# Substitutions in a minibinder against NusB

A tyrosine stood out at this site, its broad ring lying on a target helix where several binder side chains could gather around it. The target was NusB, a bacterial transcription antitermination protein, and the binder was a helical miniprotein of 65 residues. All structures and effects on binding described here came from computer prediction, not measurement.

Target sequence: MQEPLAPKQGRRTRGRKVTREERMETRGRARALQALYAADLRDLTQVKRIATTVFDDLAIDPAERLFASRLIATVADRGAVLDAALVEVTANWRLERLGAIERSVLRLAAAELAREETPVKVVLQEAVHLAERYGTERSARFVNGVLDAYARRLGRL

Starting binder: MSSSYGFFEMVLMLFNSDVFKKFFPKEEIDKLADELLSAIKNNEDLDDEDRKKLLDKYKKVKKKF

The predicted pose of the binder on its target:
Amino acid sequence: MQEPLAPKQGRRTRGRKVTREERMETRGRARALQALYAADLRDLTQVKRIATTVFDDLAIDPAERLFASRLIATVADRGAVLDAALVEVTANWRLERLGAIERSVLRLAAAELAREETPVKVVLQEAVHLAERYGTERSARFVNGVLDAYARRLGRL
Amino acid sequence: MSSSYGFFEMVLMLFNSDVFKKFFPKEEIDKLADELLSAIKNNEDLDDEDRKKLLDKYKKVKKKF
């Protein structure tokens, strides 16, 4: 049995091991991914407005929303530059040929790396987790490989 | 849980929000809903239990359109 979030279990005091439910950033990344996926289906230039609607409808708490909104703002402001850098690392692939989940996770992770507020290894771990949860095992392996190469190209690994 | 379950659940949550109504033409919403239903029915990674859960969620969401 995994370590469940049972009442008064004290999981949050076990050193660096924190349950996923206790990390609002993990929830914020999932919400940002959901908004980015919806925007990608329609119109990425509207990603801020689409995210506002999604976050309002999901009634997420303020800290989670603030974290998610910062990621979305970075995608909105720097998306073209981030996409270009991702294309360079993925030499044999275009973003258009990727599945929508892989594309959205990569954009989100690149945006978080550009913010330089989250440790690089945490960004990569969380991106792989999103790809596992919302994509396939193959998606997760692909995302891991691309982001490892991307972070090394940035000199961040 | 089946590897595709998270994806379908995420998309169903979007249908439950106003995002599609606000930003997508009705014809595109209807097309996406039909594609989602077909994808849930035909996905080879879903087990029977997960497929049934997703189909039940789809029916509830579809009533709102």
């Amino acid at each position: 049995m995994q370590e469940p979030l049972a009442p008064k279990q004290g999981r949050r005091t076990r050193g660096r091991k924190v349950t996923r439910e206790e990390r609002m950033e993990t929830r914020g990344r999932a919400r940002a991914l959901q908004a980015l996926y919806a925007a990608d289906l329609r119109d990425l230039t509207q990603v801020k407005r689409i995210a506002t609607t999604v976050f309002d409808d999901l009634a997420i708490d303020p800290a989670e929303r603030l974290f998610a909104s910062r990621l979305i703002a970075t995608v909105a402001d720097r998306g073209a530059v981030l996409d270009a850098a991702l294309v360079e690392v993925t030499a044999n692939w275009r973003l258009e040929r990727l599945g929508a989940i892989e594309r959205s996770v990569l954009r989100l992770a690149a945006a978080e790396l550009a913010r330089e507020e989250t440790p690089v290894k945490v960004v990569l771990q969380e991106a792989v987790h999103l790809a596992e949860r919302y994509g396939t095992e193959r998606s997760a392996r692909f995302v891991n490989g691309v982001l490892d190469a991307y972070a090394r190209r940035l000199g961040r690994l | 849980m089946s590897s595709s379950y998270g994806f379908f659940e995420m998309v169903l949550m979007l249908f439950n929000s106003d995002v599609f109504k606000k930003f997508f033409p009705k014809e595109e919403i209807d097309k996406l809903a039909d594609e989602l239903l077909s994808a849930i029915k035909n996905n080879e990674d879903l087990d029977d239990e997960d497929r049934k859960k997703l189909l039940d969620k789809y029916k509830k969401v579809k009533k709102k359109f």

The tyrosine was NusB Tyr37. In the starting model, Phe7, Met10, Val11 and Leu14 of the binder's first helix all rested on it. The binder's second helix ran past NusB Asp57, Val54 and Ile50, and binder residues Phe23, Phe24, Pro25 and Glu28 surrounded NusB Arg42. Each trial changed the binder alone and was compared with the running best, initially the starting design.

Trial 1. The substitution p.Gly6Glu added a side chain in the first helix, where glycine had only grazed NusB Arg133 and Tyr134. Predicted affinity rose, and the variant became the running best. Glu6 packed against both residues and formed a salt bridge with Arg133, while the binder shifted and its Ser3 gained a hydrogen bond to the backbone of NusB Gly135. Glutamate probably helped by filling space and pairing charges, and it also favors a helix more than glycine does.

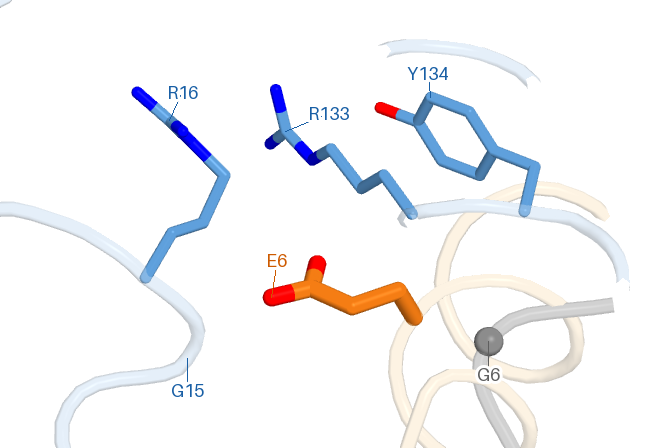
The p.Gly6Glu site near NusB Arg133 and Tyr134, with the old residue in gray, the new side chain in orange and target residues in blue. Dashes in these pictures mark polar contacts in a single prediction; a bond that most other predictions lack is treated as absent in the text.

Trial 2. Here p.Ser3Thr, p.Glu6Ala and p.Phe23Ile were combined. Ser3 had bonded to NusB Gly135 and Glu6 to Arg133, while Phe23, in the second helix, had lain against NusB Gln46, Arg49 and Ile50. Predicted affinity was lower. The hydrogen bond and salt bridge disappeared, and Ile23 packed only on Ile50, though its backbone still bonded to NusB Arg42. These losses may have outweighed a new salt bridge from binder Lys22 to NusB Asp57, but none was tested separately.

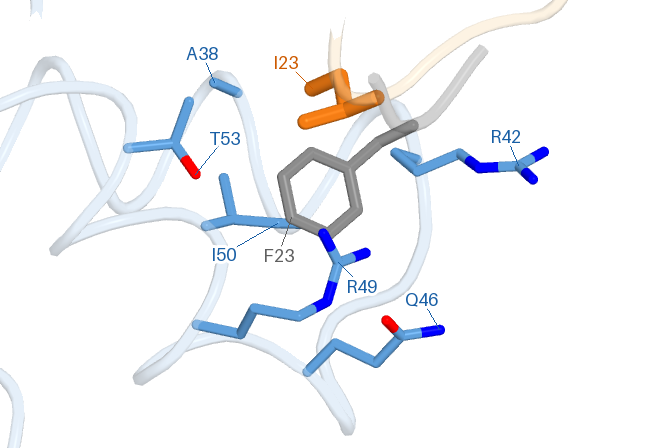
The p.Phe23Ile site with NusB Arg42, Gln46, Arg49 and Ile50.

Trial 3. Near the start of the first helix, p.Ser4Pro replaced a serine with no steady target contact. This was predicted to diminish binding greatly. The model could not place the binder with confidence, and lost side-chain contacts offered no explanation. Proline restricts the backbone and may have disturbed the helix's beginning in this particular sequence.

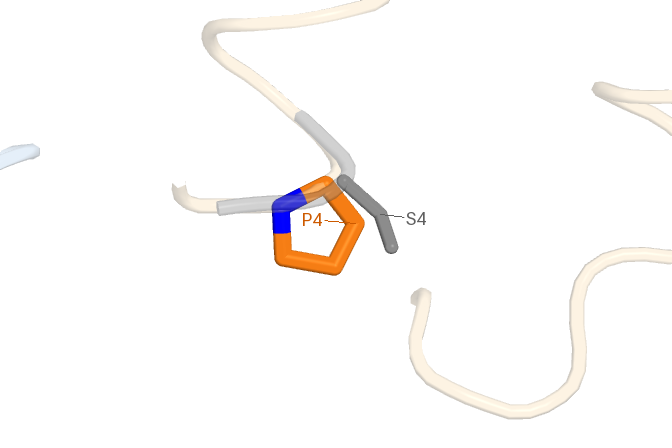
The p.Ser4Pro variant overlaid on the earlier pose, with no target residue close enough to draw.

Trial 4. Neighbors in the first helix changed through p.Glu6Trp and p.Phe7Val. Glu6 had paired with NusB Arg133, and Phe7 had rested on NusB Tyr37 and Ile101. Predicted affinity fell sharply. Trp6 packed against Arg133 and Tyr134 without a salt bridge, and Val7 reached Ile101 but not Tyr37. Losing the charge pair, the aromatic contact or both was the likely cause.

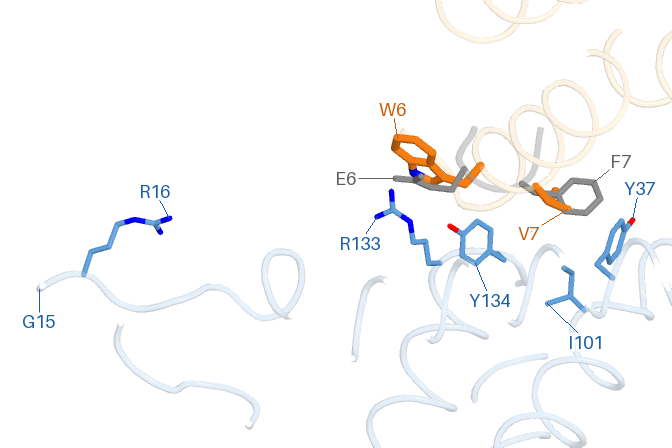
The p.Glu6Trp and p.Phe7Val sites with NusB Tyr37, Ile101, Arg133 and Tyr134.

Trial 5. This variant carried p.Met1Ser, p.Glu6Tyr and p.Lys22Leu. The terminal Met1 had touched NusB Gly15, Glu6 had paired with NusB Arg133, and Lys22 in the second helix had brushed NusB Thr53. The set was predicted to diminish binding. Ser1 made no lasting contact, Leu22 stayed at the margin, and Tyr6 kept the packing on Arg133 and Tyr134. A ring apparently could not stand in for the acid, although the other substitutions may have contributed.

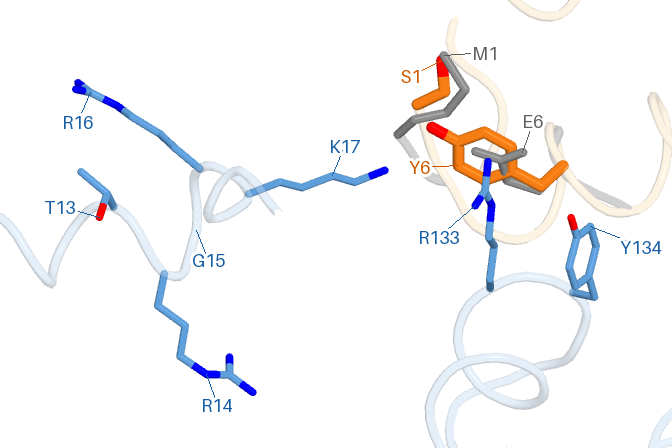
The p.Glu6Tyr and p.Met1Ser sites with NusB Gly15, Arg16, Arg133 and Tyr134.

Trial 6. The substitutions were p.Ser17Ala, p.Lys22Arg and p.Pro25Ile. Loop residue Ser17 had hydrogen-bonded to NusB Asp57, Lys22 had skimmed NusB Thr53, and Pro25, in the next loop, had leaned on NusB Arg42. Predicted affinity was much lower. Arg22 gained a hydrogen bond to Thr53, but Ala17 merely packed on Asp57 and Ile25 lost touch with the target. Removing proline may also have loosened the loop beside Arg42, though its share of the effect was unresolved.

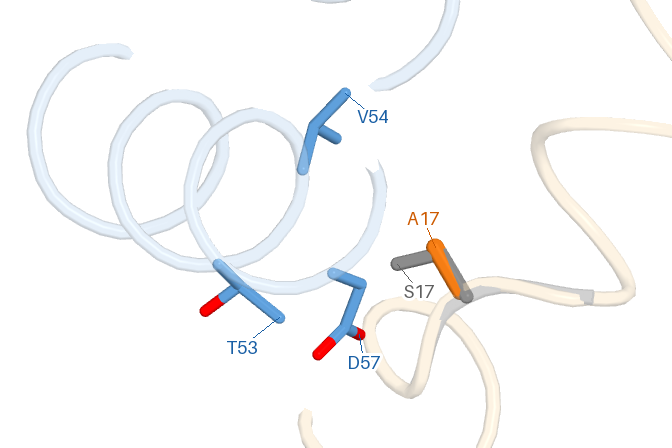
The p.Ser17Ala site with NusB Thr53, Val54 and Asp57.

Trial 7. Together, p.Met13Leu, p.Ser17Asn and p.Phe24Glu altered a first-helix contact with NusB Leu58, the hydrogen bond to NusB Asp57, and a loop contact with NusB Leu41 and Arg42. Predicted affinity fell steeply. No reliable binding arrangement emerged, so new contacts could not be read. Putting a charge where a ring had covered Leu41 was one plausible cause.

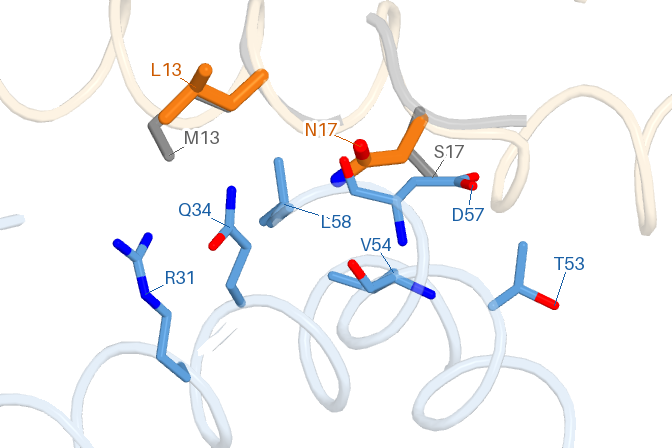
The p.Met13Leu and p.Ser17Asn sites overlaid on the earlier pose, with NusB Gln34, Asp57 and Leu58.

Trial 8. In the first helix, p.Ser3Arg accompanied p.Met10Leu. Ser3 had bonded to NusB Gly135, and Met10 had nestled among NusB Gln34, Tyr37 and Tyr134, with a backbone hydrogen bond to Gln34. Predicted affinity was essentially unchanged, and the running best stayed. Leu10 reproduced methionine's contacts, suggesting that another flexible hydrophobic side chain could fit. Arg3 touched the target only lightly and the Glu6 salt bridge was lost, perhaps offset by new contacts from binder Met1 to NusB Thr136 and binder Ser4 to the NusB Arg133 backbone.

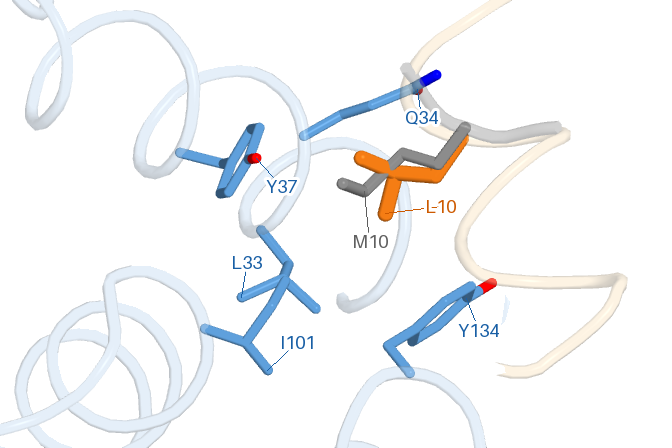
The p.Met10Leu site with NusB Gln34, Tyr37, Ile101 and Tyr134.

Trial 9. Next came p.Glu6Arg, p.Leu14Phe and p.Phe24Met. Glu6 had paired with NusB Arg133, Leu14 in the first helix had fitted among NusB Gln34, Tyr37, Ala38 and Val54, and Phe24 had covered NusB Leu41 and Arg42. Predicted affinity was far lower. The binder's placement became uncertain. Repulsion from Arg133, crowding at position 14 and loss of the ring at position 24 were all possible reasons.

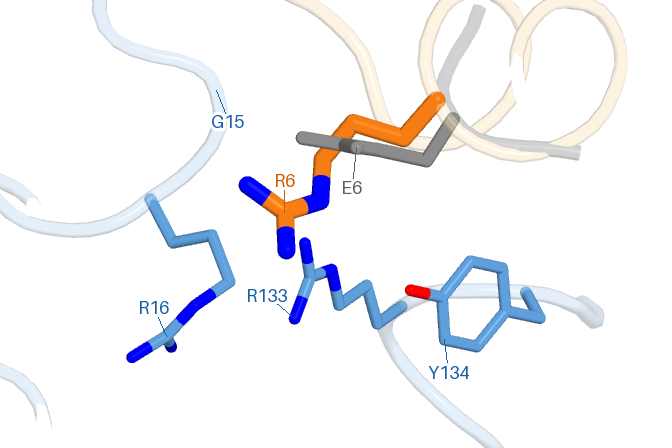
The p.Glu6Arg site overlaid on the earlier pose, with NusB Arg133 and Tyr134.

Trial 10. With p.Met13Tyr and p.Pro25Asp, the binder exchanged residues that had packed on NusB Leu58 and Arg42, respectively. The pair was predicted to diminish binding severely. No dependable complex was modelled. Tyrosine may have been too bulky, or the loop may have needed proline's rigidity, since an acid near Arg42 might otherwise have seemed suitable.

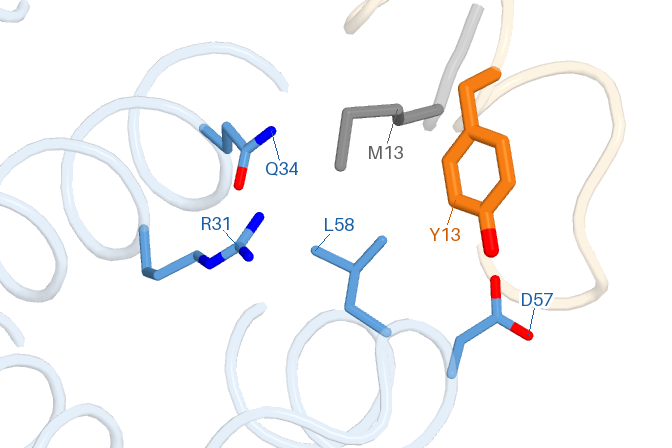
The p.Met13Tyr site with NusB Arg31, Gln34, Asp57 and Leu58.

Trial 11. At the start of the second helix, p.Asp18Ile removed an acid whose backbone bonded to NusB Asp57 and whose side chain sat near that residue's like charge. Predicted affinity fell. The backbone bond survived, and binder Val19 and Phe23 gained contact with NusB Thr53, but Leu14 came off NusB Val54 and Val19 off NusB Ile50. Branched isoleucine may have suited the helix's beginning poorly, costing more in packing than it saved in repulsion.

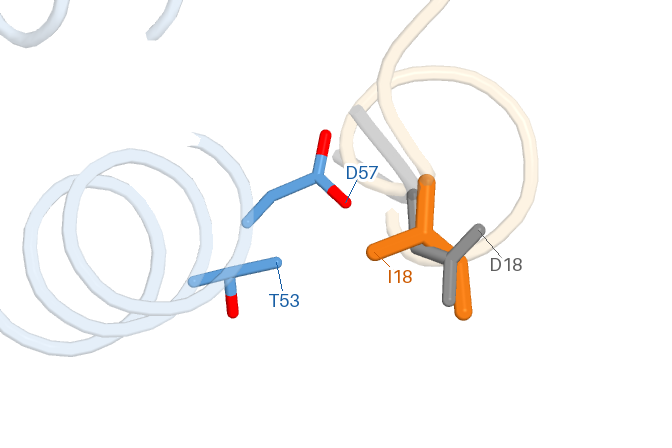
The p.Asp18Ile site with NusB Thr53 and Asp57.

Trial 12. On its own, p.Phe24Ile replaced the loop ring that had lain against NusB Leu41 and Arg42. Predicted affinity dropped a long way. The model again found no convincing placement. Because isoleucine is also hydrophobic, phenylalanine's size and flat face probably mattered. This could also have contributed to trials 7 and 9, which put glutamate and methionine here.

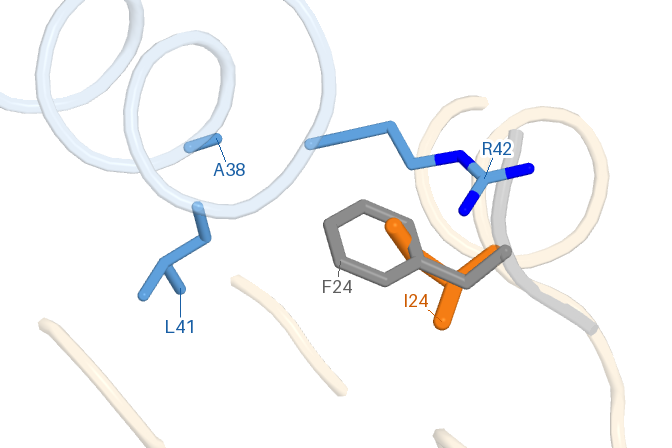
The p.Phe24Ile site overlaid on the earlier pose, with NusB Ala38, Leu41 and Arg42.

Trial 13. The substitution p.Met10Glu placed an acid where methionine had packed among NusB Gln34, Tyr37 and Tyr134. Predicted affinity was much lower. The binder adopted a different pose, in which Glu10 formed a salt bridge with NusB Arg31, hydrogen-bonded to Gln34 and touched Leu58. The site between the tyrosines, which had accepted leucine, apparently disfavored a charge, and the new polar contacts did not compensate.

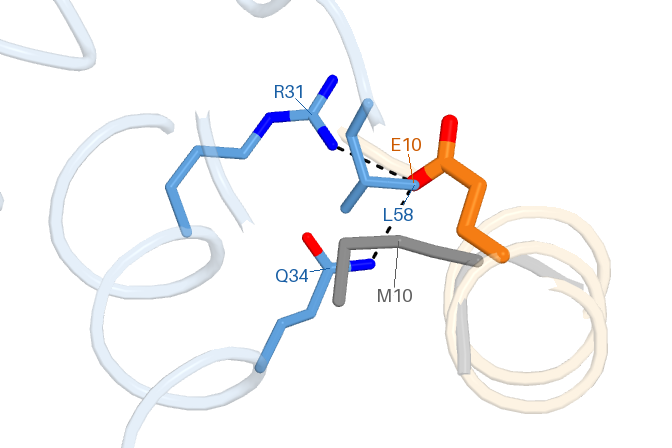
The p.Met10Glu site with NusB Arg31, Gln34 and Leu58, the old binder overlaid on the new pose.

Trial 14. This trial joined p.Ser17Thr with p.Asp30Asn and p.Lys53Glu, the latter two in the binder's third and fourth helices. Only Ser17 had steadily touched the target, hydrogen-bonding to NusB Asp57. The combination was predicted to boost binding, and all three substitutions entered the running best. In a shifted pose, Thr17 lacked the hydrogen bond but packed on both Asp57 and NusB Leu58, while Asn30 and Glu53 remained off the interface. Threonine's extra methyl group may have helped, but the distant charge changes could not be excluded.

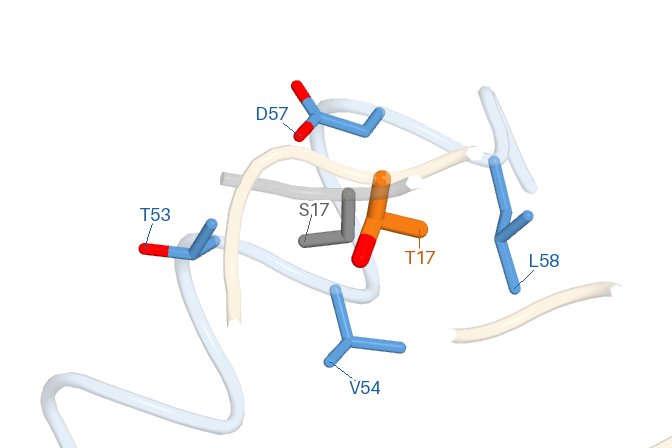
The p.Ser17Thr site with NusB Val54, Asp57 and Leu58.

Trial 15. The variant combined p.Ser2Thr, p.Met10His and p.Asp18His. Ser2 had lightly touched NusB Gly135 and Thr136, Met10 had sat among NusB Gln34, Tyr37 and Tyr134, and the Asp18 backbone had bonded to NusB Asp57. Predicted affinity fell heavily. No trustworthy pose remained. A polar ring at position 10 was a reasonable suspect given trial 13, though position 18 had also proved sensitive.

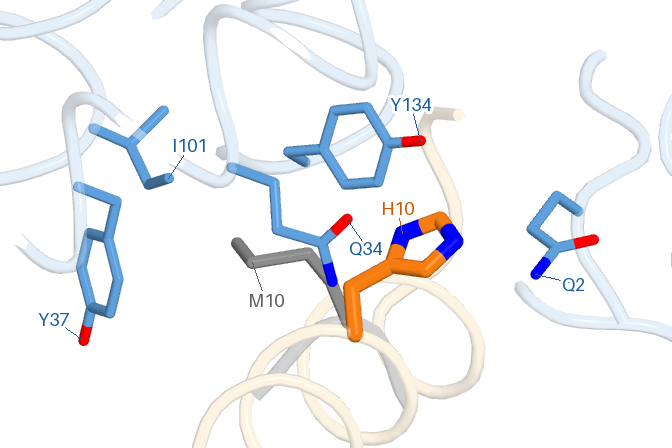
The p.Met10His site overlaid on the earlier pose, with NusB Gln34, Tyr37 and Tyr134.

Trial 16. In the fourth helix, p.Lys57Arg exchanged a basic residue that had no steady target contact. Predicted affinity held about level, so the substitution was not kept. The pose shifted, but Arg57 also stayed clear of the interface. Preserving a charge away from the site probably gave little to gain or lose.

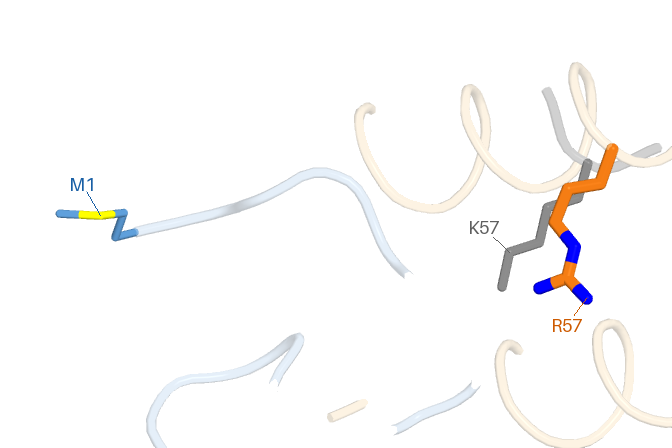
The p.Lys57Arg site with NusB Met1.

Trial 17. Both p.Glu9Val and p.Met13Glu lay in the first helix, where Glu9 had made no lasting target contact and Met13 had rested on NusB Leu58. Predicted affinity was higher, and both joined the running best. Glu13 formed a salt bridge with NusB Arg31 and a hydrogen bond to NusB Gln34, and binder Lys22 settled against NusB Thr53. Val9 made no steady contact, so Glu13 was the likelier contributor, though it was not tested alone. It reached the same polar partners as Glu10 in trial 13 while leaving Met10 in place.

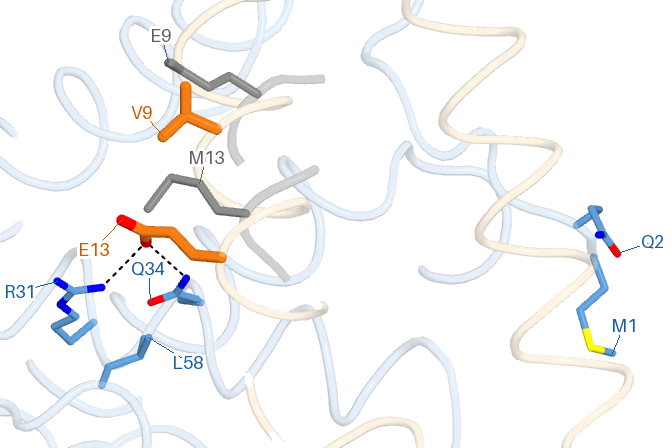
The p.Met13Glu and p.Glu9Val sites with NusB Arg31, Gln34 and Leu58.

Trial 18. Here p.Ser4Pro was paired with p.Asp18Gly. Ser4 had no steady target partner, and Asp18 had bonded through its backbone to NusB Asp57, close to that residue's like charge. Predicted affinity barely moved, and neither substitution was kept. Pro4 stayed off the target, while Gly18 retained the backbone bond without the nearby charge. The contacts did not explain why proline was tolerated now but not in trial 3; the intervening substitutions or Gly18 may have compensated.

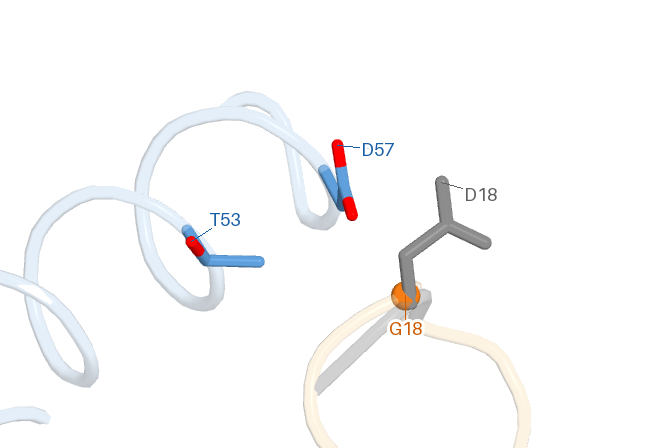
The p.Asp18Gly site with NusB Thr53 and Asp57.

The overall best was the design from trial 17, carrying p.Gly6Glu, p.Glu9Val, p.Met13Glu, p.Ser17Thr, p.Asp30Asn and p.Lys53Glu. Its interface was modelled with confidence, and its predicted affinity was far higher than that of the starting design.

Final binder: MSSSYEFFVMVLELFNTDVFKKFFPKEEINKLADELLSAIKNNEDLDDEDRKELLDKYKKVKKKF

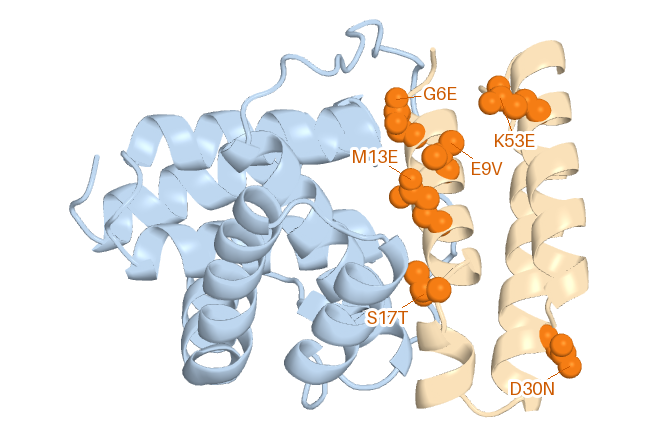
The final complex, with NusB in pale blue, the binder in pale orange and side chains that differ from the start as orange spheres.

For this target, the predictions favored a hydrophobic helix face flanked by acids. Binder Phe7, Met10, Val11 and Leu14 covered NusB Tyr37, with leucine apparently acceptable at position 10. Glutamate at position 6 paired with NusB Arg133, and glutamate at position 13 with NusB Arg31 and Gln34. Further along, the best design placed Thr17 against NusB Asp57 and Leu58, and Val19 against Ile50 and Val54. Around NusB Arg42, it kept rings at binder positions 23 and 24, proline at 25 and glutamate at 28, with the clearest evidence supporting Phe24.

The predictions argued against an acid at position 10, isoleucine at 18 or 24 and, depending on the surrounding sequence, proline at 4. Less directly, because other substitutions came with them, they discouraged replacing Glu6 or Pro25, shrinking Phe7 or Phe23, and enlarging Leu14. New salt bridges were favored where the hydrophobic packing around them stayed intact.